# Mutations in a nanobody against ribosomal RNA large subunit methyltransferase H

The surface covered by this nanobody lay across several helices and neighboring loops of ribosomal RNA large subunit methyltransferase H from Granulosicoccus sp. It presented a mixture of aromatic, aliphatic, polar and charged side chains. All structures and binding outcomes described here were predicted by a model, and none was measured experimentally.

Target sequence: MQVGIYAIGRKMPGWVNHACDDYTRRLPRRWQTTVREFTQARGDNSQTILSREADALLAAIPEKAHVVMLDSSGSQWSTEELASQLNRWQQLGRNLIFLVGGAEGLHVRCGEQANEIWSLSRLTFPHPLARVILLEQLYRAQSLNDNHPYHRG

Starting nanobody: QVQLVESGGGVVQTGDSLMLSCTVSGHIEDIRFLGWFRQTPRKQREFVAAIMLGVGKEIYGNSVKGRFTVSRDNAKNMVYLRMNSLKPEDTAVYFCAVLVSRSDRKEPGPLGFYWGQGTQVTVSS

Backbone model:
């Protein structure tokens, strides 16, 4: 299983990049986890912006990938539930792709292509933090599956 | 309910040092992120410094690296920001921020991102 994080937004603050790199190095090397940045689209309104971003994201998804969309409307999972999902995803033998929107979220077409929709939090936070939280949550869930002390702390 | 209380802000001179502190309290099961952001009028919040718990790594914004130090007291659920060699450009409202799992028994551990009310730091020329 190879893991891709497709995130809207380039030129993130340095701390975002450092945190993402640190968690990525701690994930299983066989996942070859990468963060792929997509340019925030321009447009006259939110729907045009979101539609253009969806075009770029969806075109980049490999064939037969398992797609998880991050959205506030999605399922909220405990660490234990995420660990179970992660085991299931690893057994599918597909590329695992997470879609991370910008400040205005993701177009509905992304949800239509997604196999799951997952909510990291119902609370408002700076959108650059979403990719850091995602990577931390994946590491915490994998630590639980491996019985590594990280998930307890 | 999770609460953050900042303290230590004030008016200082260029070159001075100042220490901010933040107490995290409430129904907390687990803390993932403890950090500081700052905001000036007409700008979005800028990241200052944080501790990513679990990996134990301190992370700094480029504009403060080498001058500011973030630290925590695990026993007290406190995070500190020591600010050295302060410049007028460091004038801002400083916000403590945390990412936590709540101890609410009806919710199976959803993450929540919480902000303090902020503390003003003013650096005079």
């Amino acid at each position: 299983m190879q893991v891709g994080i497709y995130a809207i937004g380039r030129k993130m603050p340095g701390w975002v990049n450092h945190a993402c790199d640190d968690y990525t190095r701690r994930l299983p090397r066989r996942w070859q986890t990468t963060v792929r940045e997509f340019t925030q689209a321009r447009g006259d309104n939110s729907q045009t912006i979101l539609s253009r971003e969806a075009d770029a994201l969806l075109a980049a998804i490999p064939e037969k990938a398992h797609v998880v969309m991050l959205d506030s409307s999605g399922s909220q999972w405990s660490t234990e539930e995420l660990a179970s999902q992660l085991n299931r995803w690893q057994q599918l033998g597909r590329n695992l792709i997470f879609l991370v929107g910008g400040a205005e979220g993701l177009h509905v077409r992304c949800g239509e292509q997604a196999n799951e929709i997952w909510s990291l939090s119902r609370l408002t936070f700076p959108h650059p933090l979403a990719r850091v939280i995602l990577l931390e949550q994946l590491y915490r869930a994998q630590s639980l599956n491996d019985n590594h002390p990280y998930h307890r702390g | 309910q999770v609460q953050l209380v900042e303290s230590g802000g004030g008016v200082v001179q260029t070159g001075d040092s100042l220490m901010l502190s933040c107490t995290v309290s409430g129904h907390i099961e687990d803390i993932r992120f403890l950090g500081w952001f700052r905001q000036t009028p007409r700008k979005q919040r800028e990241f200052v410094a944080a501790i990513m718990l679990g990996v134990g790594k301190e992370i700094y914004g480029n504009s403060v690296k080498g001058r500011f130090t973030v630290s925590r007291d695990n026993a007290k659920n406190m995070v500190y920001l020591r600010m050295n060699s302060l410049k007028p450009e460091d004038t801002a409202v400083y916000f403590c921020a945390v990412l936590v799992s709540r101890s609410d028994r009806k919710e199976p551990g959803p993450l929540g991102f919480y902000w303090g009310q902020g503390t003003q730091v003013t650096v005079s020329s």

Residues are numbered sequentially along each chain, not by an antibody scheme. Each mutant was made from the best design so far, called the incumbent, and compared with it.

## D30S + L111E

Binder Asp30 in CDR1 became serine, and Leu111 in CDR3 became glutamate. Neither had assignable contacts, because the model could not place the starting nanobody reliably. The pair was computed to be unfavorable, leaving the start as incumbent. The mutant's placement was also uncertain, so no contact explained the result.

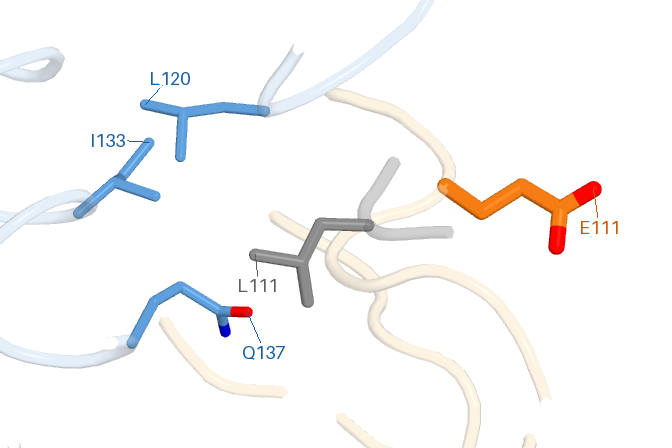
L111E beside target Leu120, Ile133 and Gln137, with the old side chain gray, the new one orange and target residues blue. In every panel, a dashed line is a polar contact in that particular model; the description keeps to bonds found in a majority of the models.

## P110L + G112Y

In CDR3 of the still unplaced nanobody, Pro110 became leucine and Gly112 became tyrosine. This mutant was more likely to bind, by the model, and became the incumbent. A defined pose emerged, with Leu110 against target Gln76 and Trp77, while Tyr112 packed against and hydrogen-bonded to target Arg122. Larger side chains or altered backbone flexibility may have helped seat the loop, but neither mutation could be credited alone.

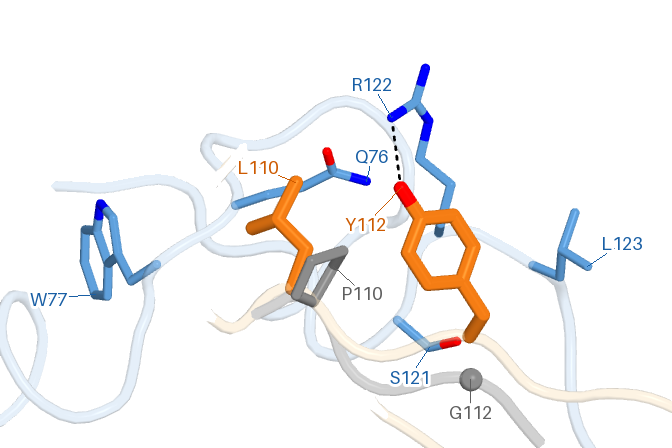
P110L + G112Y with target Gln76, Trp77, Ser121, Arg122 and Leu123.

## F33L

Phe33 in CDR1, which rested on target Leu129, was changed to leucine. The mutation was expected to reduce affinity sharply and was dropped. The model could no longer settle on a pose. Leucine is also hydrophobic, so the ring's size or flat shape probably mattered.

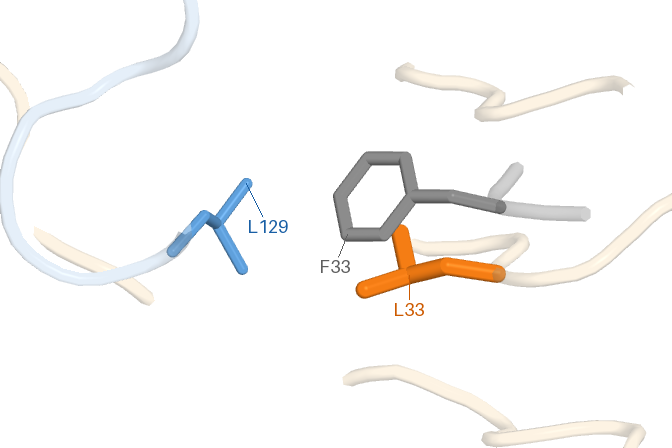
F33L beside target Leu129.

## M52N + Y112S

Asparagine replaced CDR2 Met52, which lay against target Tyr23, Val132 and Glu136, and serine replaced Tyr112, the partner of target Arg122. Together they were computed to be strongly unfavorable, and the incumbent stayed. No reliable pose remained. A short polar amide may have suited methionine's largely nonpolar niche poorly, although this mutant did not separate the two effects.

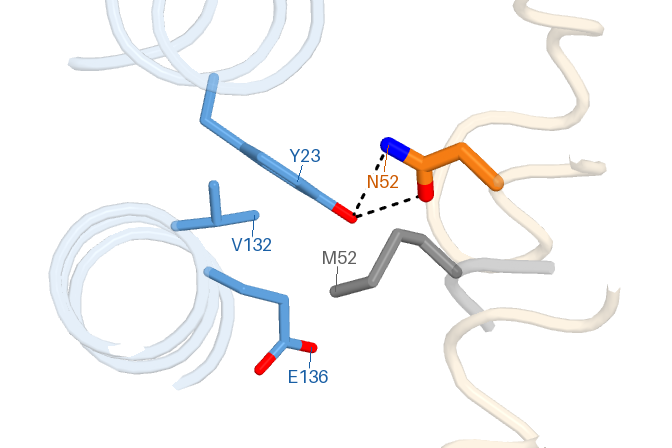
M52N with target Tyr23, Val132 and Glu136.

## Y112Q

Binder Tyr112, which packed against and hydrogen-bonded to target Arg122, became glutamine. By the model, the mutant was less likely to bind, and it was set aside. Gln112 only grazed target Ser121 and Leu123. Binder Leu111 lost its backbone-to-backbone hydrogen bond with target Arg122, and binder Tyr114 left target Leu123, suggesting that the cost came from a shift in the surrounding loop.

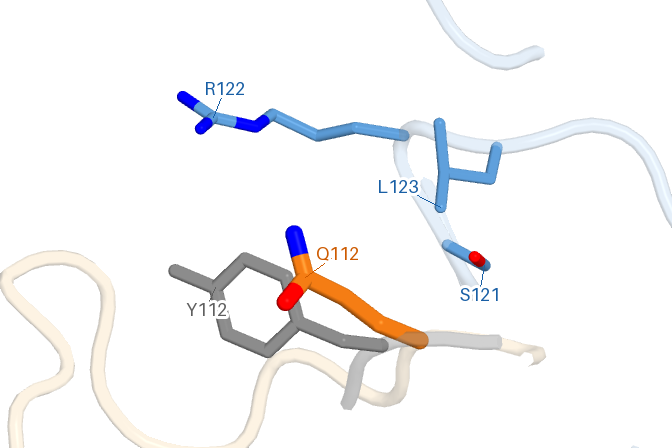
Y112Q with target Ser121, Arg122 and Leu123.

## M52I

Isoleucine took the place of binder Met52, which touched target Tyr23, Val132 and Glu136. This was expected to reduce affinity, so methionine was retained. Ile52 reached only Tyr23. The shorter, branched side chain apparently could not span the site as flexible methionine had.

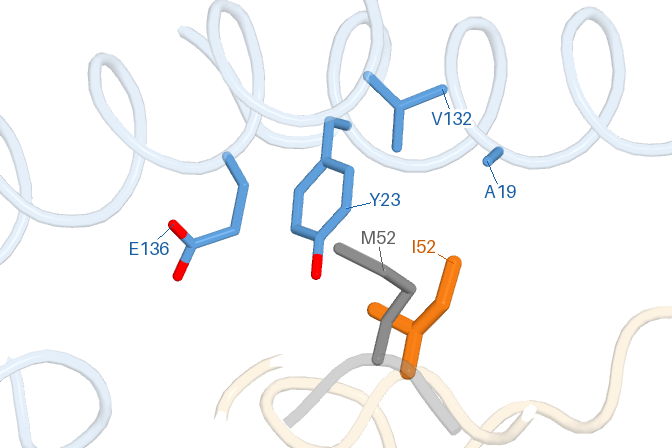
M52I among target Ala19, Tyr23, Val132 and Glu136.

## K57L

Lys57 in CDR2, which leaned on target Asp22, became leucine. The mutation was computed to be strongly favorable and was carried forward. Leu57 kept the Asp22 contact and extended to target His18 and Ala19. Lysine had shown no salt bridge despite the neighboring acid, and nonpolar packing along this helix probably made better use of the position.

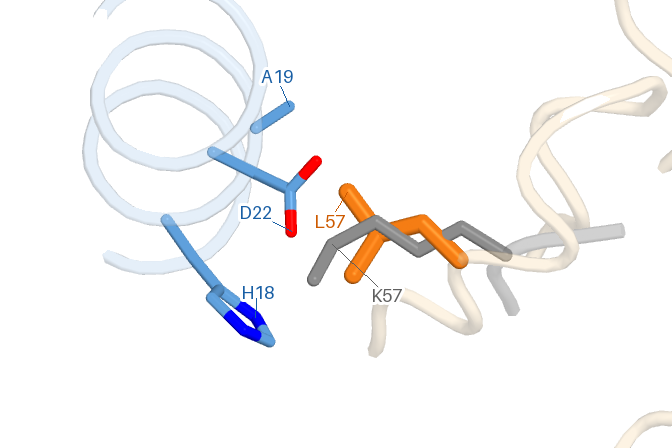
K57L with target His18, Ala19 and Asp22.

## Y112S

Binder Tyr112, which now lay against target Arg122 without a hydrogen bond, was changed to serine alone. Expected to enhance affinity, this mutant became the incumbent. Ser112 merely brushed target Ser121 and Arg122. Elsewhere, binder Arg32 gained packing against target Glu136 and a hydrogen bond to target Tyr150, and binder Ser101 hydrogen-bonded to target Arg140. A small residue may have let the nanobody settle in a way that glutamine had not, although glutamine was tried before K57L.

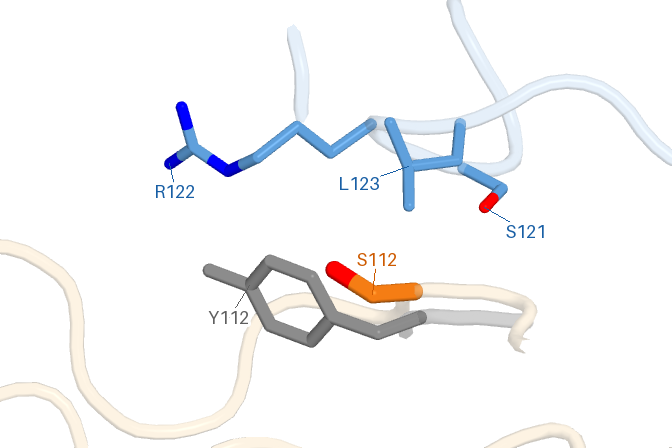
Y112S with target Ser121, Arg122 and Leu123.

## S112D + F113K

Aspartate replaced binder Ser112, in light contact with target Ser121 and Arg122, and lysine replaced Phe113, which sat on target Phe125, Pro126 and Leu129. The model rated this mutant much less likely to bind, and it was discarded. Asp112 had no persistent partner, and Lys113 hydrogen-bonded to the backbone of target Thr124. Binder Leu99 and Leu111 picked up target Phe125, but binder Ile59 and Trp115 lost target His18 and Pro126, respectively. Removing a ring from a hydrophobic patch was a plausible cause, though the aspartate may have contributed.

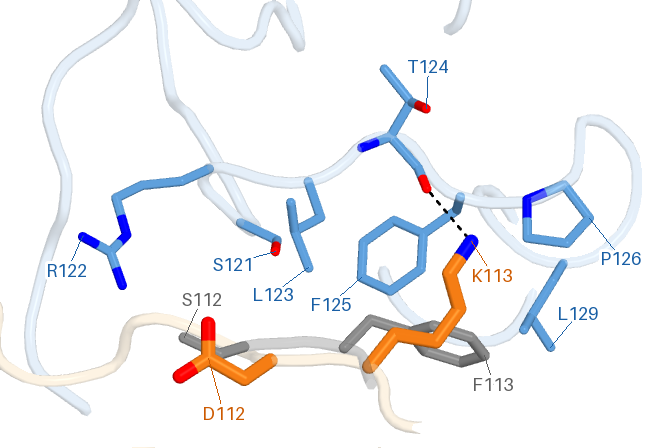
S112D + F113K with target residues including Arg122, Thr124, Phe125, Pro126 and Leu129.

## G54S + P108R

Gly54 in CDR2 became serine, and Pro108 in CDR3 became arginine. The glycine had only skimmed target Tyr150 and Gly153, and the proline target Ser78. The pair was computed to be favorable, and both were kept. Ser54 hydrogen-bonded to target Tyr23 and packed against Glu136 and Tyr139, whereas Arg108 made no lasting contact. Binder Val55 moved from target Tyr150 to Tyr139, and binder Arg32 lost its bond to Tyr150. The contacts pointed toward serine as the contributor, but it was never tested alone.

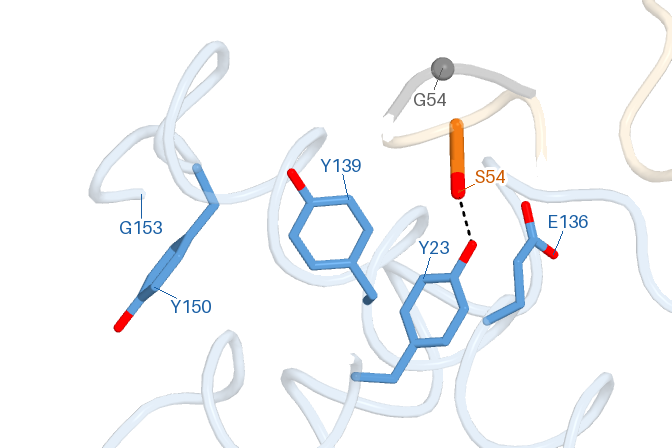
G54S with target Tyr23, Glu136, Tyr139, Tyr150 and Gly153.

## S54T + L110F

Threonine replaced binder Ser54, the hydrogen-bond partner of target Tyr23, and phenylalanine replaced Leu110, which rested on target Gln76 and Trp77. The combination was expected to reduce affinity and was not adopted. Thr54 bonded to target Glu136 instead, while Phe110 kept leucine's partners and added target Ser78. The backbone of binder Leu111 lost its hydrogen bond to target Ser121, and binder Glu29 approached the similarly charged target Glu80. Extra bulk at either position may have nudged the interface out of alignment.

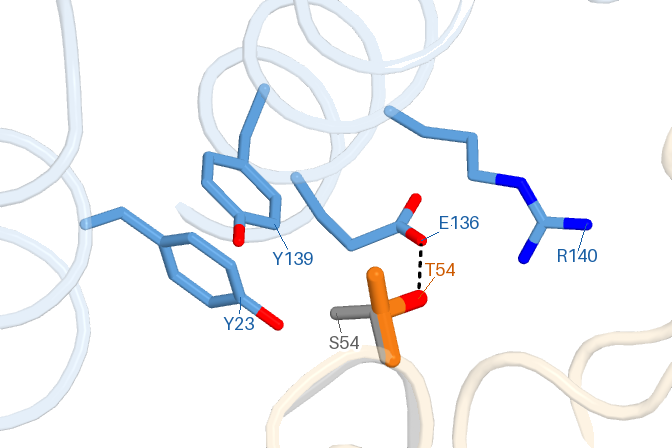
S54T with target Tyr23, Glu136, Tyr139 and Arg140.

## F33Y + L57P

Binder Phe33, against target Leu129, became tyrosine, and Leu57, against target Ala19 and Asp22, became proline. Binding was far less likely, by the model, so the incumbent stood. The mutant could not be positioned with confidence. Proline might have distorted CDR2, or the added hydroxyl might have been buried without a partner.

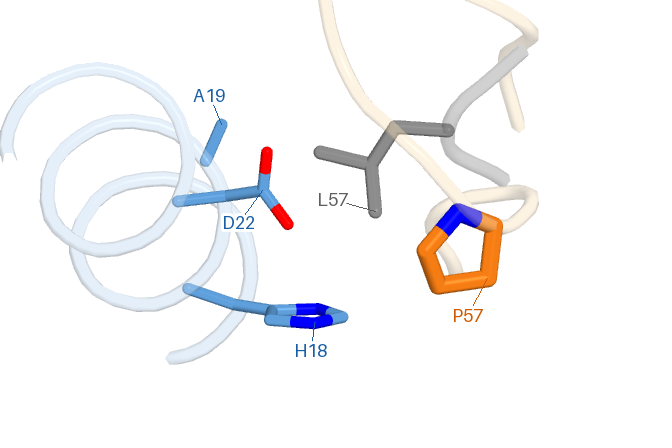
L57P, with the mutant laid onto the incumbent's pose, beside target His18, Ala19 and Asp22.

## L57D + Y114W

Aspartate replaced binder Leu57, which touched target Ala19 and Asp22, and tryptophan replaced Tyr114, which touched target Leu123. The pair was computed to be highly unfavorable and was rejected. Asp57 formed a salt bridge with target Arg26 but sat near the negative Asp22, and Trp114 found no stable contact. Other losses included the bond from binder Ser54 to target Tyr23. Charge repulsion and lost packing at both positions probably outweighed the salt bridge.

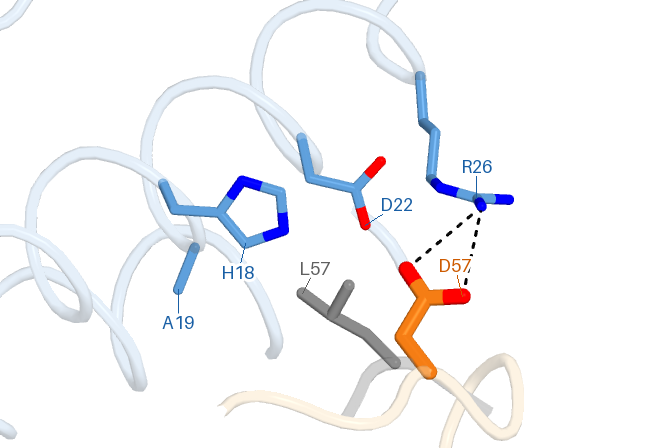
L57D with target His18, Ala19, Asp22 and Arg26.

## F113H

Binder Phe113, seated on target Phe125, Pro126 and Leu129, was changed to histidine. A large reduction in affinity was expected, and phenylalanine stayed. His113 hydrogen-bonded to the backbone of target Arg122 and lay against Thr124 and Phe125, leaving Pro126 and Leu129. Binder Leu110 lost target Trp77, and binder Leu111 lost its backbone pairing with Arg122. As with lysine, a more polar side chain seemed to trade hydrophobic packing for a hydrogen bond and rearrange CDR3.

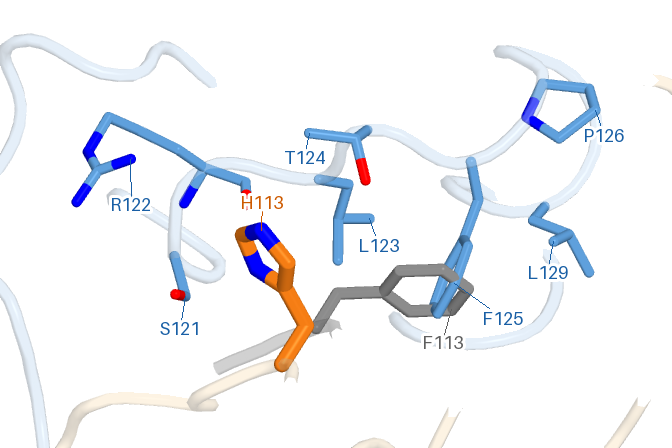
F113H with target residues including Arg122, Thr124, Phe125, Pro126 and Leu129.

## L99V

Leu99 in CDR3, in contact with target Ile133, was shortened to valine. The mutant was about as likely to bind as the incumbent, by the model, and leucine remained. Val99 retained Ile133 and also touched target Phe125, suggesting that either aliphatic side chain could serve here.

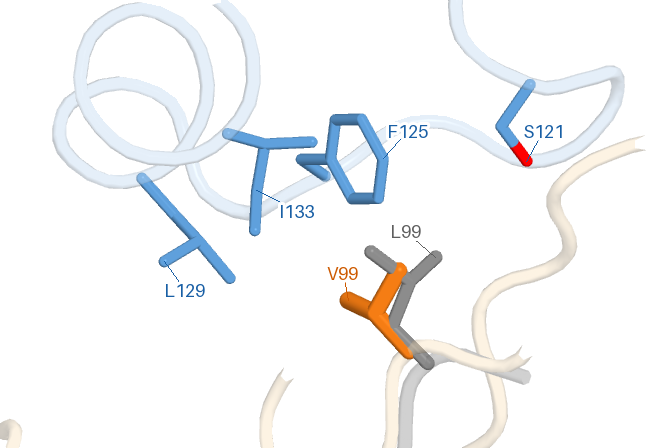
L99V with target Ser121, Phe125, Leu129 and Ile133.

## E58N

Glu58 in CDR2, which scarcely reached target His18, became asparagine. The mutation was computed to be roughly neutral and was not kept. Asn58 made the same glancing contact, and binder Ser54 gained a hydrogen bond to target Glu136. Position 58 was probably too peripheral for this exchange to matter.

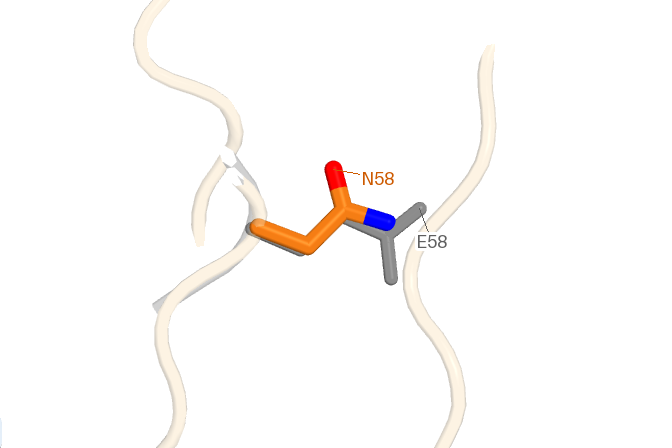
E58N, with no target residue close enough to be drawn.

## The final design

The best design overall carried G54S + K57L + P108R + P110L + G112S, with position 112 having passed through tyrosine. It was far more likely to bind than the start, by the model, and its interface was predicted with confidence.

Final nanobody: QVQLVESGGGVVQTGDSLMLSCTVSGHIEDIRFLGWFRQTPRKQREFVAAIMLSVGLEIYGNSVKGRFTVSRDNAKNMVYLRMNSLKPEDTAVYFCAVLVSRSDRKERGLLSFYWGQGTQVTVSS

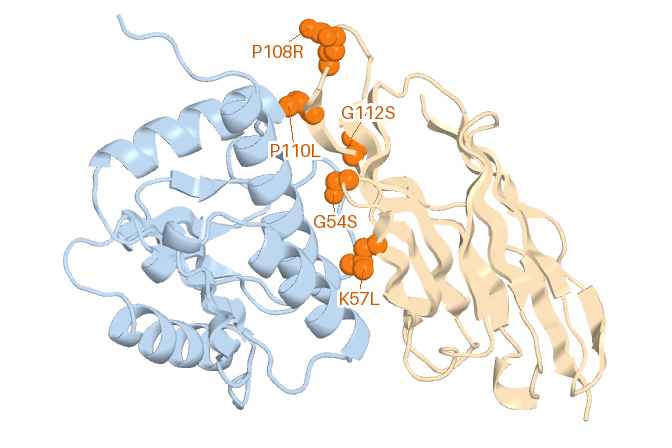
The whole final complex, with the target pale blue, the binder pale orange and side chains that differ from the start as orange spheres.

## What the predictions favored against this target

The predictions favored hydrophobic cover for target Phe125, Pro126, Leu129 and Ile133, supplied by phenylalanines at binder positions 33 and 113 and leucine or valine at 99. Framework Phe37 and Trp115 also met target Pro126. Along the target's loops, binder Leu110 lay on Gln76 and Trp77, binder Leu111 paired its backbone with Arg122, and binder Tyr114 covered Leu123. At binder position 112, serine was preferred to tyrosine once Leu57 was present.

Against the helices, the model favored a long, flexible methionine at binder position 52, a nonpolar leucine at 57 and, introduced alongside Arg108, a small serine at 54 that bonded to target Tyr23. Salt bridges joined binder Asp30, Arg32 and Glu107 to target Arg140, Glu136 and Arg122, respectively, though none was tested in isolation.

The predictions argued against removing the ring at binder position 33, shortening 52 or making 113 polar. Aspartate and proline at 57 also looked worth avoiding, on evidence from double mutants only. New hydrogen bonds or salt bridges did not rescue mutants that gave up the hydrophobic packing at 57 or 113.